# Reshaping a nanobody against a RelE/ParE family toxin

The nanobody covered a largely helical surface of its target, a type II toxin-antitoxin system RelE/ParE family toxin from Planctomycetia. All structures and binding outcomes here came from computation, not measurement.

Target sequence, possibly one domain of the protein: MFEYEWLEPILDKLTRIYVSLDVPSRDRMAGAVEGFNARLASEPLDVGESRVGGYRVAFVSVLMITFHVNLTTRRVRVTDVIRFGR

Starting nanobody: QVQLVESGGGLVQAGGSLRLSCAASGATSDILVMTWFRQAPGKEREFVAAVEILVGKQTYLPSVKGRFTISRDNAKNTVYLQMSSLKPEDTAVYYCGGSTRYPARDEEDYDYWGQGTQVTVSS

This is the structural model for those sequences.
Amino acid sequence: MFEYEWLEPILDKLTRIYVSLDVPSRDRMAGAVEGFNARLASEPLDVGESRVGGYRVAFVSVLMITFHVNLTTRRVRVTDVIRFGR
Amino acid sequence: QVQLVESGGGLVQAGGSLRLSCAASGATSDILVMTWFRQAPGKEREFVAAVEILVGKQTYLPSVKGRFTISRDNAKNTVYLQMSSLKPEDTAVYYCGGSTRYPARDEEDYDYWGQGTQVTVSS
Repeated sequence: MFEYEWLEPILDKLTRIYVSLDVPSRDRMAGAVEGFNARLASEPLDVGESRVGGYRVAFVSVLMITFHVNLTTRRVRVTDVIRFGR
Repeated sequence: QVQLVESGGGLVQAGGSLRLSCAASGATSDILVMTWFRQAPGKEREFVAAVEILVGKQTYLPSVKGRFTISRDNAKNTVYLQMSSLKPEDTAVYYCGGSTRYPARDEEDYDYWGQGTQVTVSS
């Protein structure tokens, strides 16, 4: 299993996106993020598409999430999140 | 409006365990952080643990780290504090709090509070 972490400034960005949504959309995004985190913990290399340097990008609900997978330490760090969809 | 109700407090011997529960009702999608604070007689209210709701990020008072675990039920409006290896100095009224903002670190950052549950640890 991998240990995953949302860096604090990124979690701040996530909460700002969350509160910008109406209640049904908040519920859907929260569920999607929960599922994304579970996949990061189990098989992060199957999530999203690879980029250089061990980075990957995934589209989750209205979010585009950038994360780094360190295979040596078995750690995943979420390094960016932006609102991608409307 | 959000209401928080604590339960699970009681009397326990040193080295024992207790699990506190905090049930939230109302507009729970507005809450971003849930916390436990405690207050011993004659002392100020002290942060114990917090969990951020979206990704489950946990923070702990250093003196309880490794002994206490904050958690949230995935389907719910309920936050738990599993307390293990209890010591007499853990004796306090434990309060559940909720904040509509992140980060939320100080007592003043929390918008909702429960009425508290007593934990007494005898030697």

Numbering runs sequentially along each chain, without an antibody scheme. The binder's CDR1 loop lay against target Tyr18, Val19 and Arg26, CDR2 against a greasy patch around Trp6, Leu11 and Leu14, and CDR3 near the acidic Glu8 and Asp12. Every replacement was made in the binder, on the best design so far.

## 1. Leu54His and Tyr102Trp

Leu54 in CDR2 rested on target Leu14, Thr15 and Tyr18, and Tyr102 in CDR3 on Glu8, Leu11, Asp12 and Thr15. With Leu54His and Tyr102Trp in place, the binder was predicted to fall far short of the starting design. No reliable pose emerged. Either polar histidine in a greasy site or tryptophan's bulk could have been responsible.

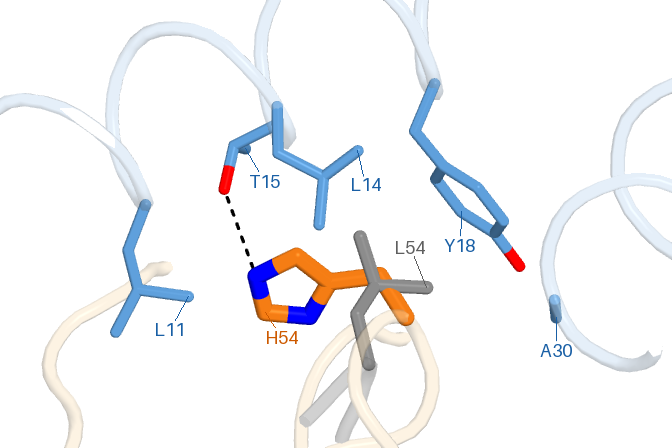
Leu54His near target Leu14, Thr15 and Tyr18, with the old side chain gray, the new one orange and target residues blue. Throughout, dashed lines are the polar contacts of just the one model drawn; the description keeps to bonds found in a majority of the models.

## 2. Thr100Arg and Tyr102Arg

Thr100 in CDR3 had no stable contact, while Tyr102 lay beside target Glu8 and Asp12. For this mutant, predicted binding strength grew, and both replacements were carried forward.

Arg102 formed salt bridges with both acids while still lying against Leu11 and Thr15, whereas Arg100 found no partner. Binder Val55 gained a backbone hydrogen bond to target Tyr4, and Leu32, Glu52 and Leu54 each shed some packing. Charge pairing was the likeliest benefit, although neither replacement was tested alone.

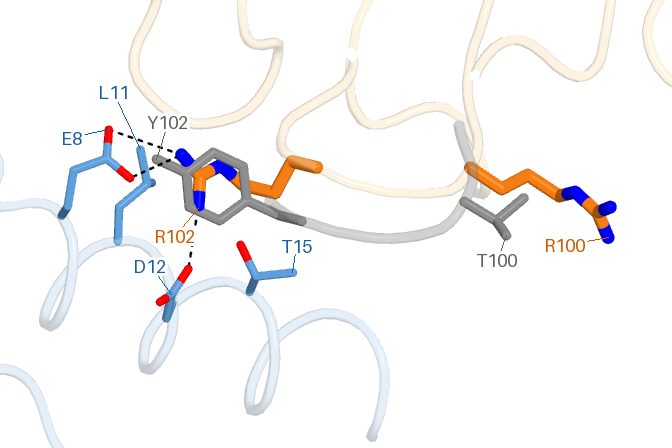
Tyr102Arg and Thr100Arg, with target Glu8, Leu11, Asp12 and Thr15.

## 3. Glu107Pro and Asp109Glu

Neither CDR3 residue touched the target consistently. Modelled binding moved sharply downward relative to the best design so far. The new residues also made no lasting contact, and binder Arg102 left target Thr15. The contacts explained little, though proline may have distorted the loop.

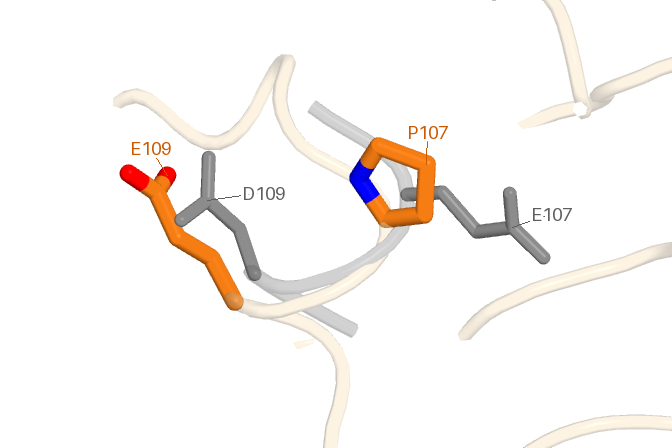
Glu107Pro and Asp109Glu, with no target residue close enough to draw.

## 4. Val33Leu and Glu52Ser

Val33 in CDR1 had no regular partner, and Glu52 in CDR2 only grazed target Leu11. The prediction for this pair was a large loss. Their own contacts were unchanged, but binder Asp30 lost its salt bridge to target Arg26, Arg102 left Thr15, and Leu32 settled against it. The loops had perhaps shifted.

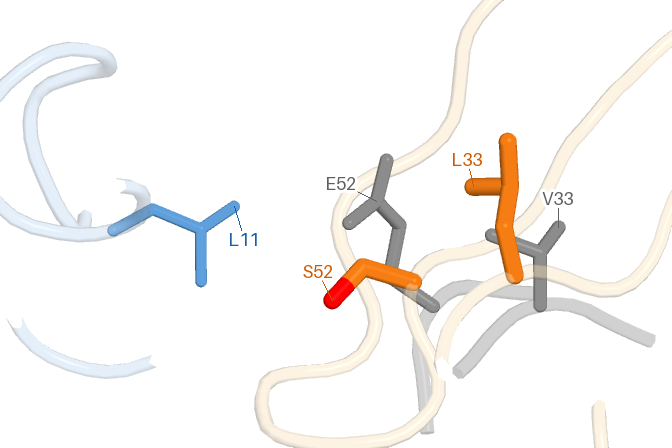
Glu52Ser and Val33Leu, with target Leu11.

## 5. Leu54Pro and Arg102Lys

Leu54 lay on target Leu14 and Tyr18, and Arg102 bridged Glu8 and Asp12. Edited this way, the binder was expected to bind much less strongly.

Pro54 kept both partners and added Ala30, but Lys102 made only a hydrogen bond to Thr15. Binder Ser29 and Val55 lost their backbone hydrogen bonds to Tyr18 and Tyr4. Lysine seemed a poor substitute for arginine's broad, charged tip, although proline may also have strained CDR2.

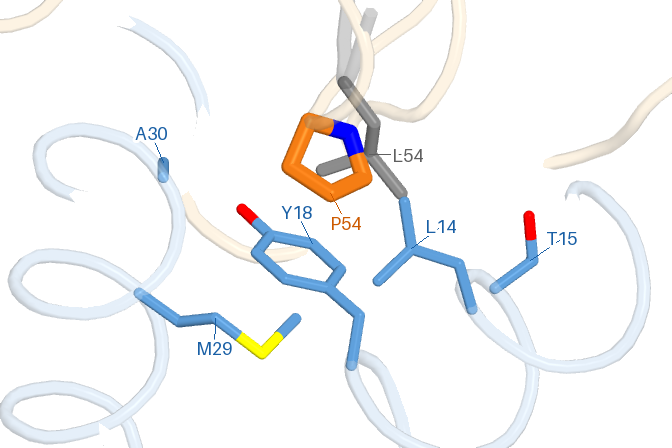
Leu54Pro near target Leu14, Tyr18 and Ala30.

## 6. Ser29Thr and Arg102Tyr

Ser29 in CDR1 made backbone hydrogen bonds to target Tyr18 and Arg26, while Arg102 paired with the two acids. With threonine and tyrosine in place, the modelled binder underperformed the best design so far.

Thr29 kept only the Tyr18 bond. Tyr102 restored the original packing without salt bridges, and Val55 lost its bond to target Tyr4. This supported, without proving, the value of arginine at 102.

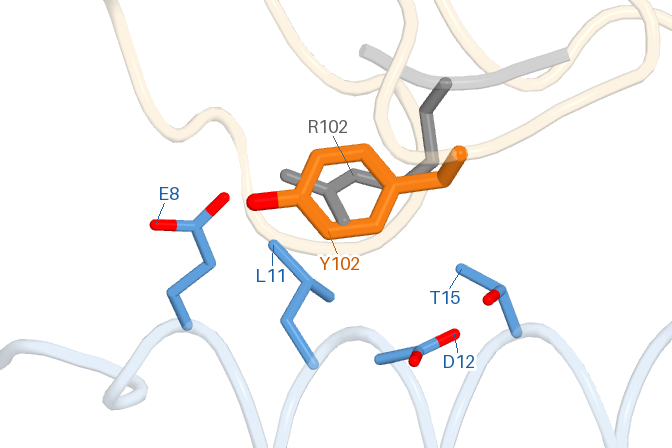
Arg102Tyr beside target Glu8, Leu11, Asp12 and Thr15.

## 7. Asp30Glu and Arg102Leu

Asp30 in CDR1 formed a salt bridge with target Arg26, and Arg102 with Glu8 and Asp12. For this mutant, computed binding strength shrank greatly. Glu30 scarcely reached Arg26 despite keeping the charge, and Leu102 touched only Leu11. Losing ion pairs in both loops probably accounted for the drop.

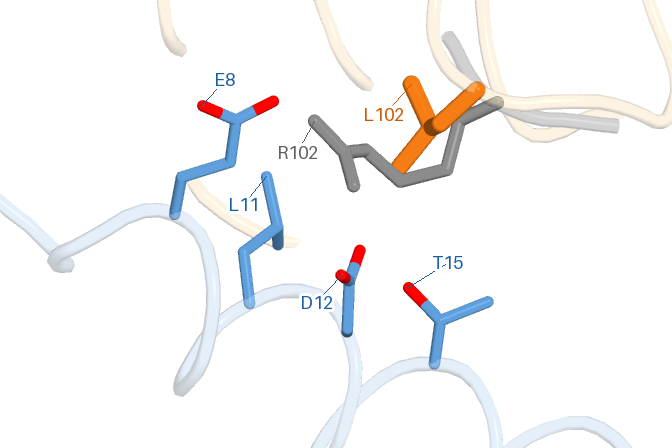
Arg102Leu beside target Glu8, Leu11, Asp12 and Thr15.

## 8. Ser29Arg and Lys57Glu

Ser29 bonded to target Tyr18 and Arg26, while Lys57 in CDR2 paired with Glu8. Per the model, binding moved steeply downward.

Arg29 kept the Tyr18 bond, lost the Arg26 bond, and gained packing on Val23 and a salt bridge to Asp27. Glu57, however, put a negative charge beside Glu8, and this repulsion may have outweighed any benefit.

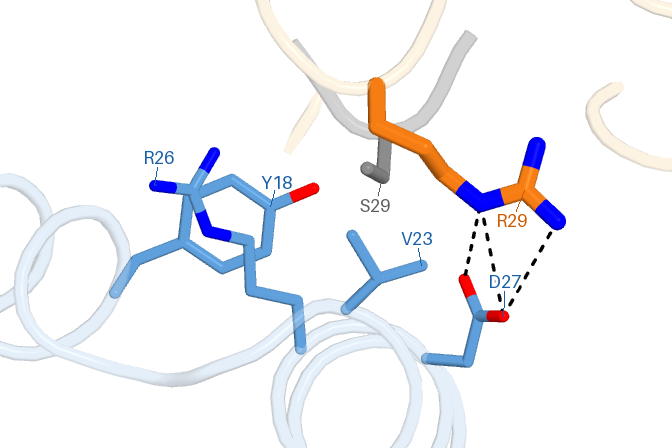
Ser29Arg among target Tyr18, Val23, Arg26 and Asp27.

## 9. Leu32Phe and Lys57Arg

Leu32 in CDR1 leaned on target Tyr18, and Lys57 paired with Glu8. The predicted result was a heavy loss. Arg57 kept the salt bridge and Phe32 spread onto Thr15 and Val19, but binder Ser29, Asn74 and Arg102 lost contacts with Arg26, Glu34 and Thr15, respectively. The larger ring may have nudged the binder out of position.

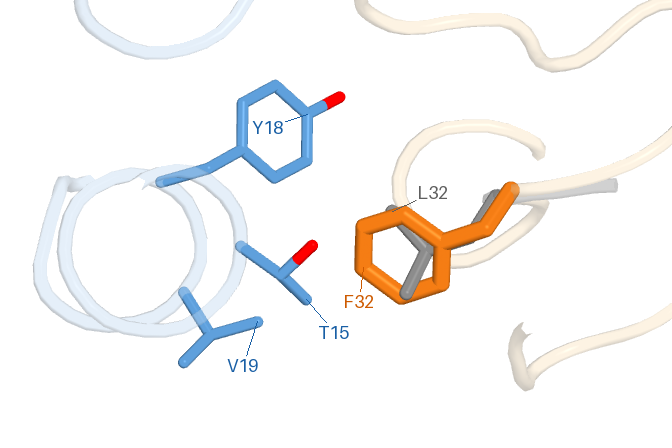
Leu32Phe against target Thr15, Tyr18 and Val19.

## 10. Leu32Arg and Arg102Lys

Leu32 covered target Tyr18, and Arg102 engaged Glu8 and Asp12. So altered, the binder was expected to bind far more weakly. It could not be placed with confidence. A charge on the hydrophobic contact and poorer pairing with the acids were both plausible causes.

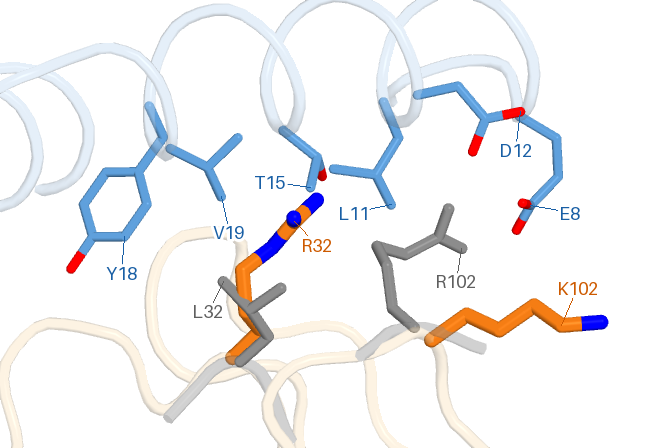
Arg102Lys and Leu32Arg laid onto the earlier design's pose, with target Glu8, Asp12, Tyr18 and Val19.

## 11. Val55Thr

Val55 in CDR2 nestled against target Trp6 and Leu11, its backbone bonded to Tyr4. With threonine in place, predicted binding fell well below that of the best design so far.

Thr55 kept all these contacts. Binder Leu54 gained contacts with target Ala30 and Asn37, while Ser29 lost its Arg26 bond. Since threonine nearly matches valine in shape, the likely cost was burying a hydroxyl in a hydrophobic site.

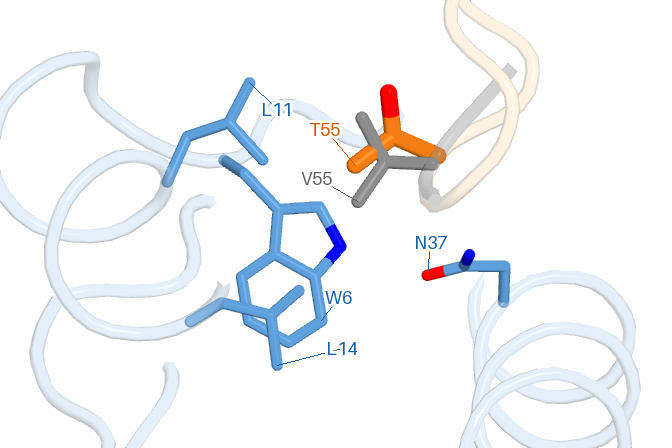
Val55Thr among target Trp6, Leu11, Leu14 and Asn37.

## 12. Leu32Asn

Leu32 sat against target Tyr18. For the asparagine mutant, modelled binding strength dropped greatly, and no dependable pose remained. Because the two side chains are similar in size, this single replacement suggested that the site needed a nonpolar surface.

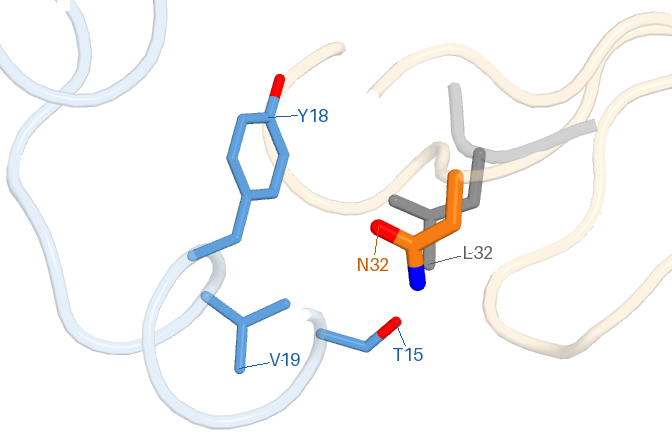
Leu32Asn near target Thr15, Tyr18 and Val19.

## 13. Leu32His and Val55Ile

Leu32 contacted target Tyr18, and Val55 packed against Trp6 and Leu11. Computed binding moved far downward, leaving the pose uncertain. Histidine's polarity fitted the pattern at 32, but isoleucine's extra carbon might also have crowded its site.

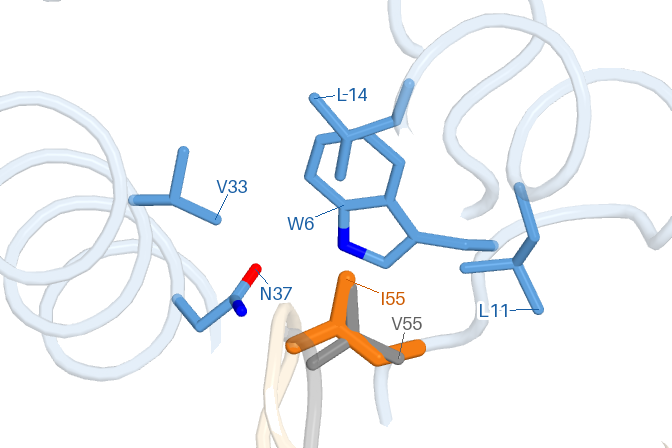
Val55Ile among target Trp6, Leu11, Leu14, Val33 and Asn37.

## 14. Leu54Gly and Arg102Lys

Leu54 touched target Leu14 and Tyr18, and Arg102 held the acidic pair. The prediction was a severe loss, with no trustworthy placement. Glycine removed a hydrophobic side chain and may have loosened CDR2, though its effect could not be separated from lysine's.

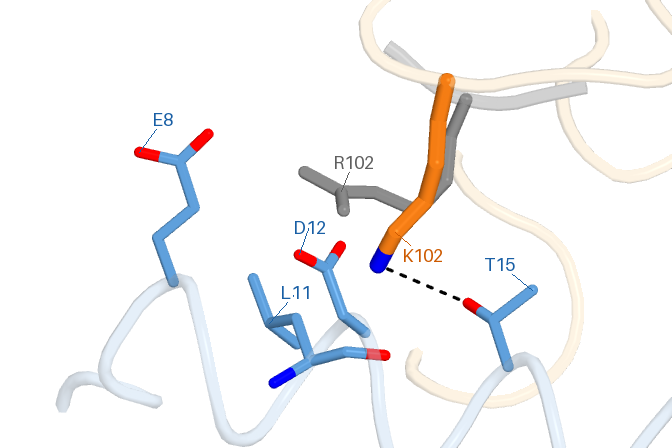
Arg102Lys near target Glu8, Leu11, Asp12 and Thr15.

## 15. Asp30Ser and Glu52Asn

Asp30 paired with target Arg26, while Glu52 only brushed Leu11. With both acids replaced, the binder was expected to bind much less strongly. No convincing complex was obtained. Serine could not preserve the salt bridge, a likely cause, although Asn52 may have contributed.

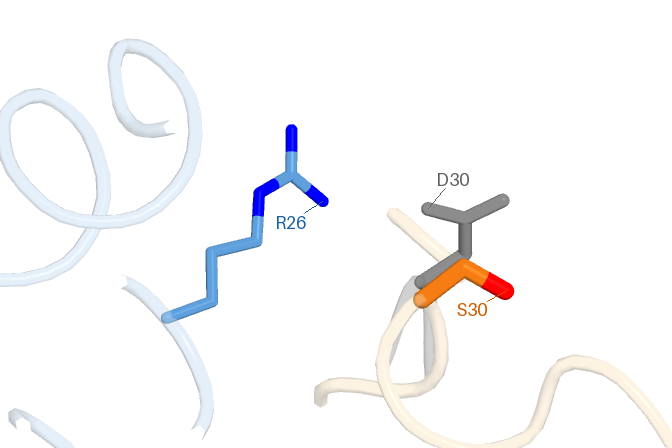
Asp30Ser near target Arg26.

## 16. Lys57His

Lys57 formed a salt bridge with target Glu8. With histidine in place, the binder was predicted to outbind the best design so far, and the replacement was kept.

His57 gave up the salt bridge, lay against Glu5 and Trp6 on the target's strand, and hydrogen-bonded to the Trp6 backbone. Binder Glu52 regained its packing on Leu11. A compact ring that both packs and bonds apparently offered more than a flexible charge, perhaps because Arg102 already engaged Glu8.

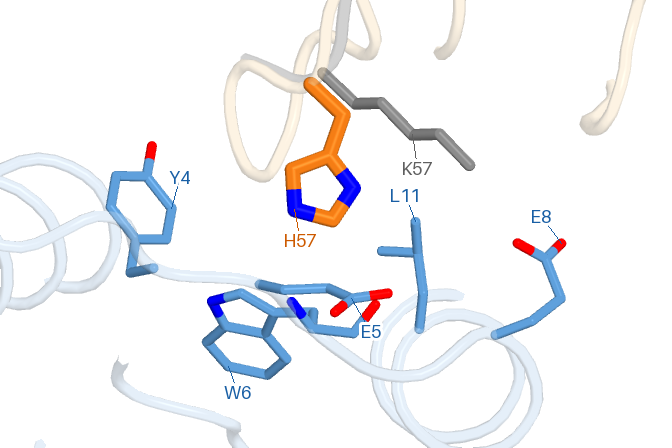
Lys57His beside target Tyr4, Glu5, Trp6, Glu8 and Leu11.

## 17. Leu32Val and His57Arg

Leu32 rested on target Tyr18, and His57 on Glu5 and Trp6. For this mutant, predicted binding strength declined. Val32 touched both Thr15 and Tyr18, while Arg57 traded the strand contacts for a salt bridge to Glu8. That trade probably hurt, although the smaller valine may have shared the blame.

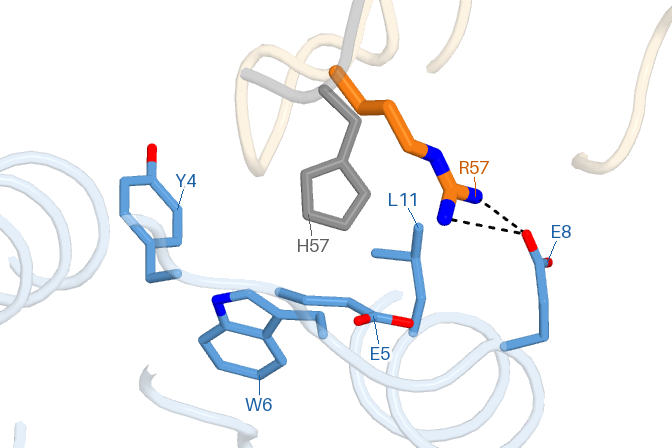
His57Arg beside target Tyr4, Glu5, Trp6, Glu8 and Leu11.

## 18. Ile53Met and Arg101Thr

Neither Ile53 in CDR2 nor Arg101 in CDR3 had a persistent target contact. Per the model, binding moved upward, and both replacements were retained. The new residues also stayed clear of the target. Binder His57 gained packing on target Tyr4, and Ser29 lost its Arg26 bond. These small shifts did not clearly explain the gain.

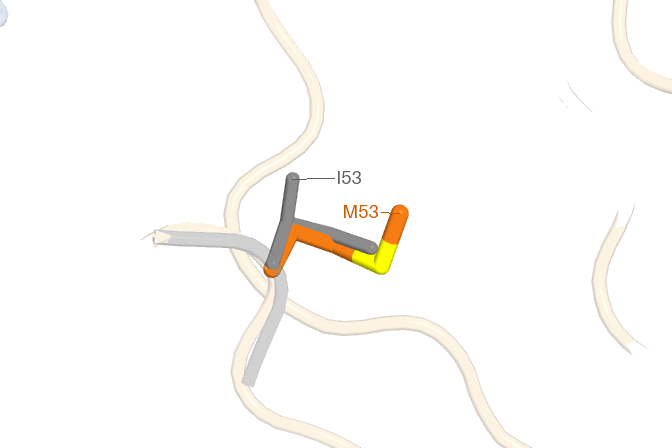
Ile53Met, with no target residue close enough to draw.

## The resulting design

Mutant 18 was the best overall, carrying Ile53Met, Lys57His, Thr100Arg, Arg101Thr and Tyr102Arg. It was predicted to bind far better than the starting design, with a confidently modelled interface.

Final nanobody: QVQLVESGGGLVQAGGSLRLSCAASGATSDILVMTWFRQAPGKEREFVAAVEMLVGHQTYLPSVKGRFTISRDNAKNTVYLQMSSLKPEDTAVYYCGGSRTRPARDEEDYDYWGQGTQVTVSS

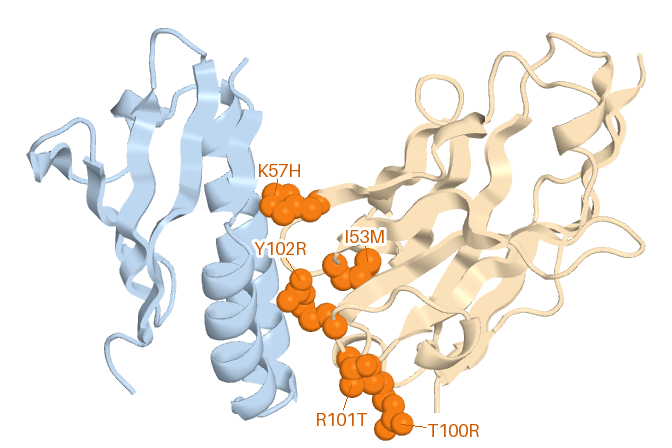
The final complex, with the target pale blue, the binder pale orange and side chains differing from the start as orange spheres.

## What the target wanted from a binder

The predictions favored an aliphatic center: binder Leu32 on target Tyr18, Leu54 on Leu14, Thr15 and Tyr18, and Val55 on Trp6 and Leu11. Around it, they favored Arg102 spanning target Glu8 and Asp12, Asp30 paired with Arg26, and His57 packed and hydrogen-bonded along the strand. Hydrogen bonds from binder Ser29, Val55 and framework Asn74 to target Tyr18, Tyr4 and Glu34 completed the interface.

The clearest things to avoid were polar replacements at binder positions 32 and 55, each tested alone. Evidence from paired replacements also argued against changing Leu54 or Asp30, putting lysine at 102, or placing an acid beside target Glu8. Extra contacts did not guarantee better predicted binding, and even loop residues that never touched the target could shift it in either direction.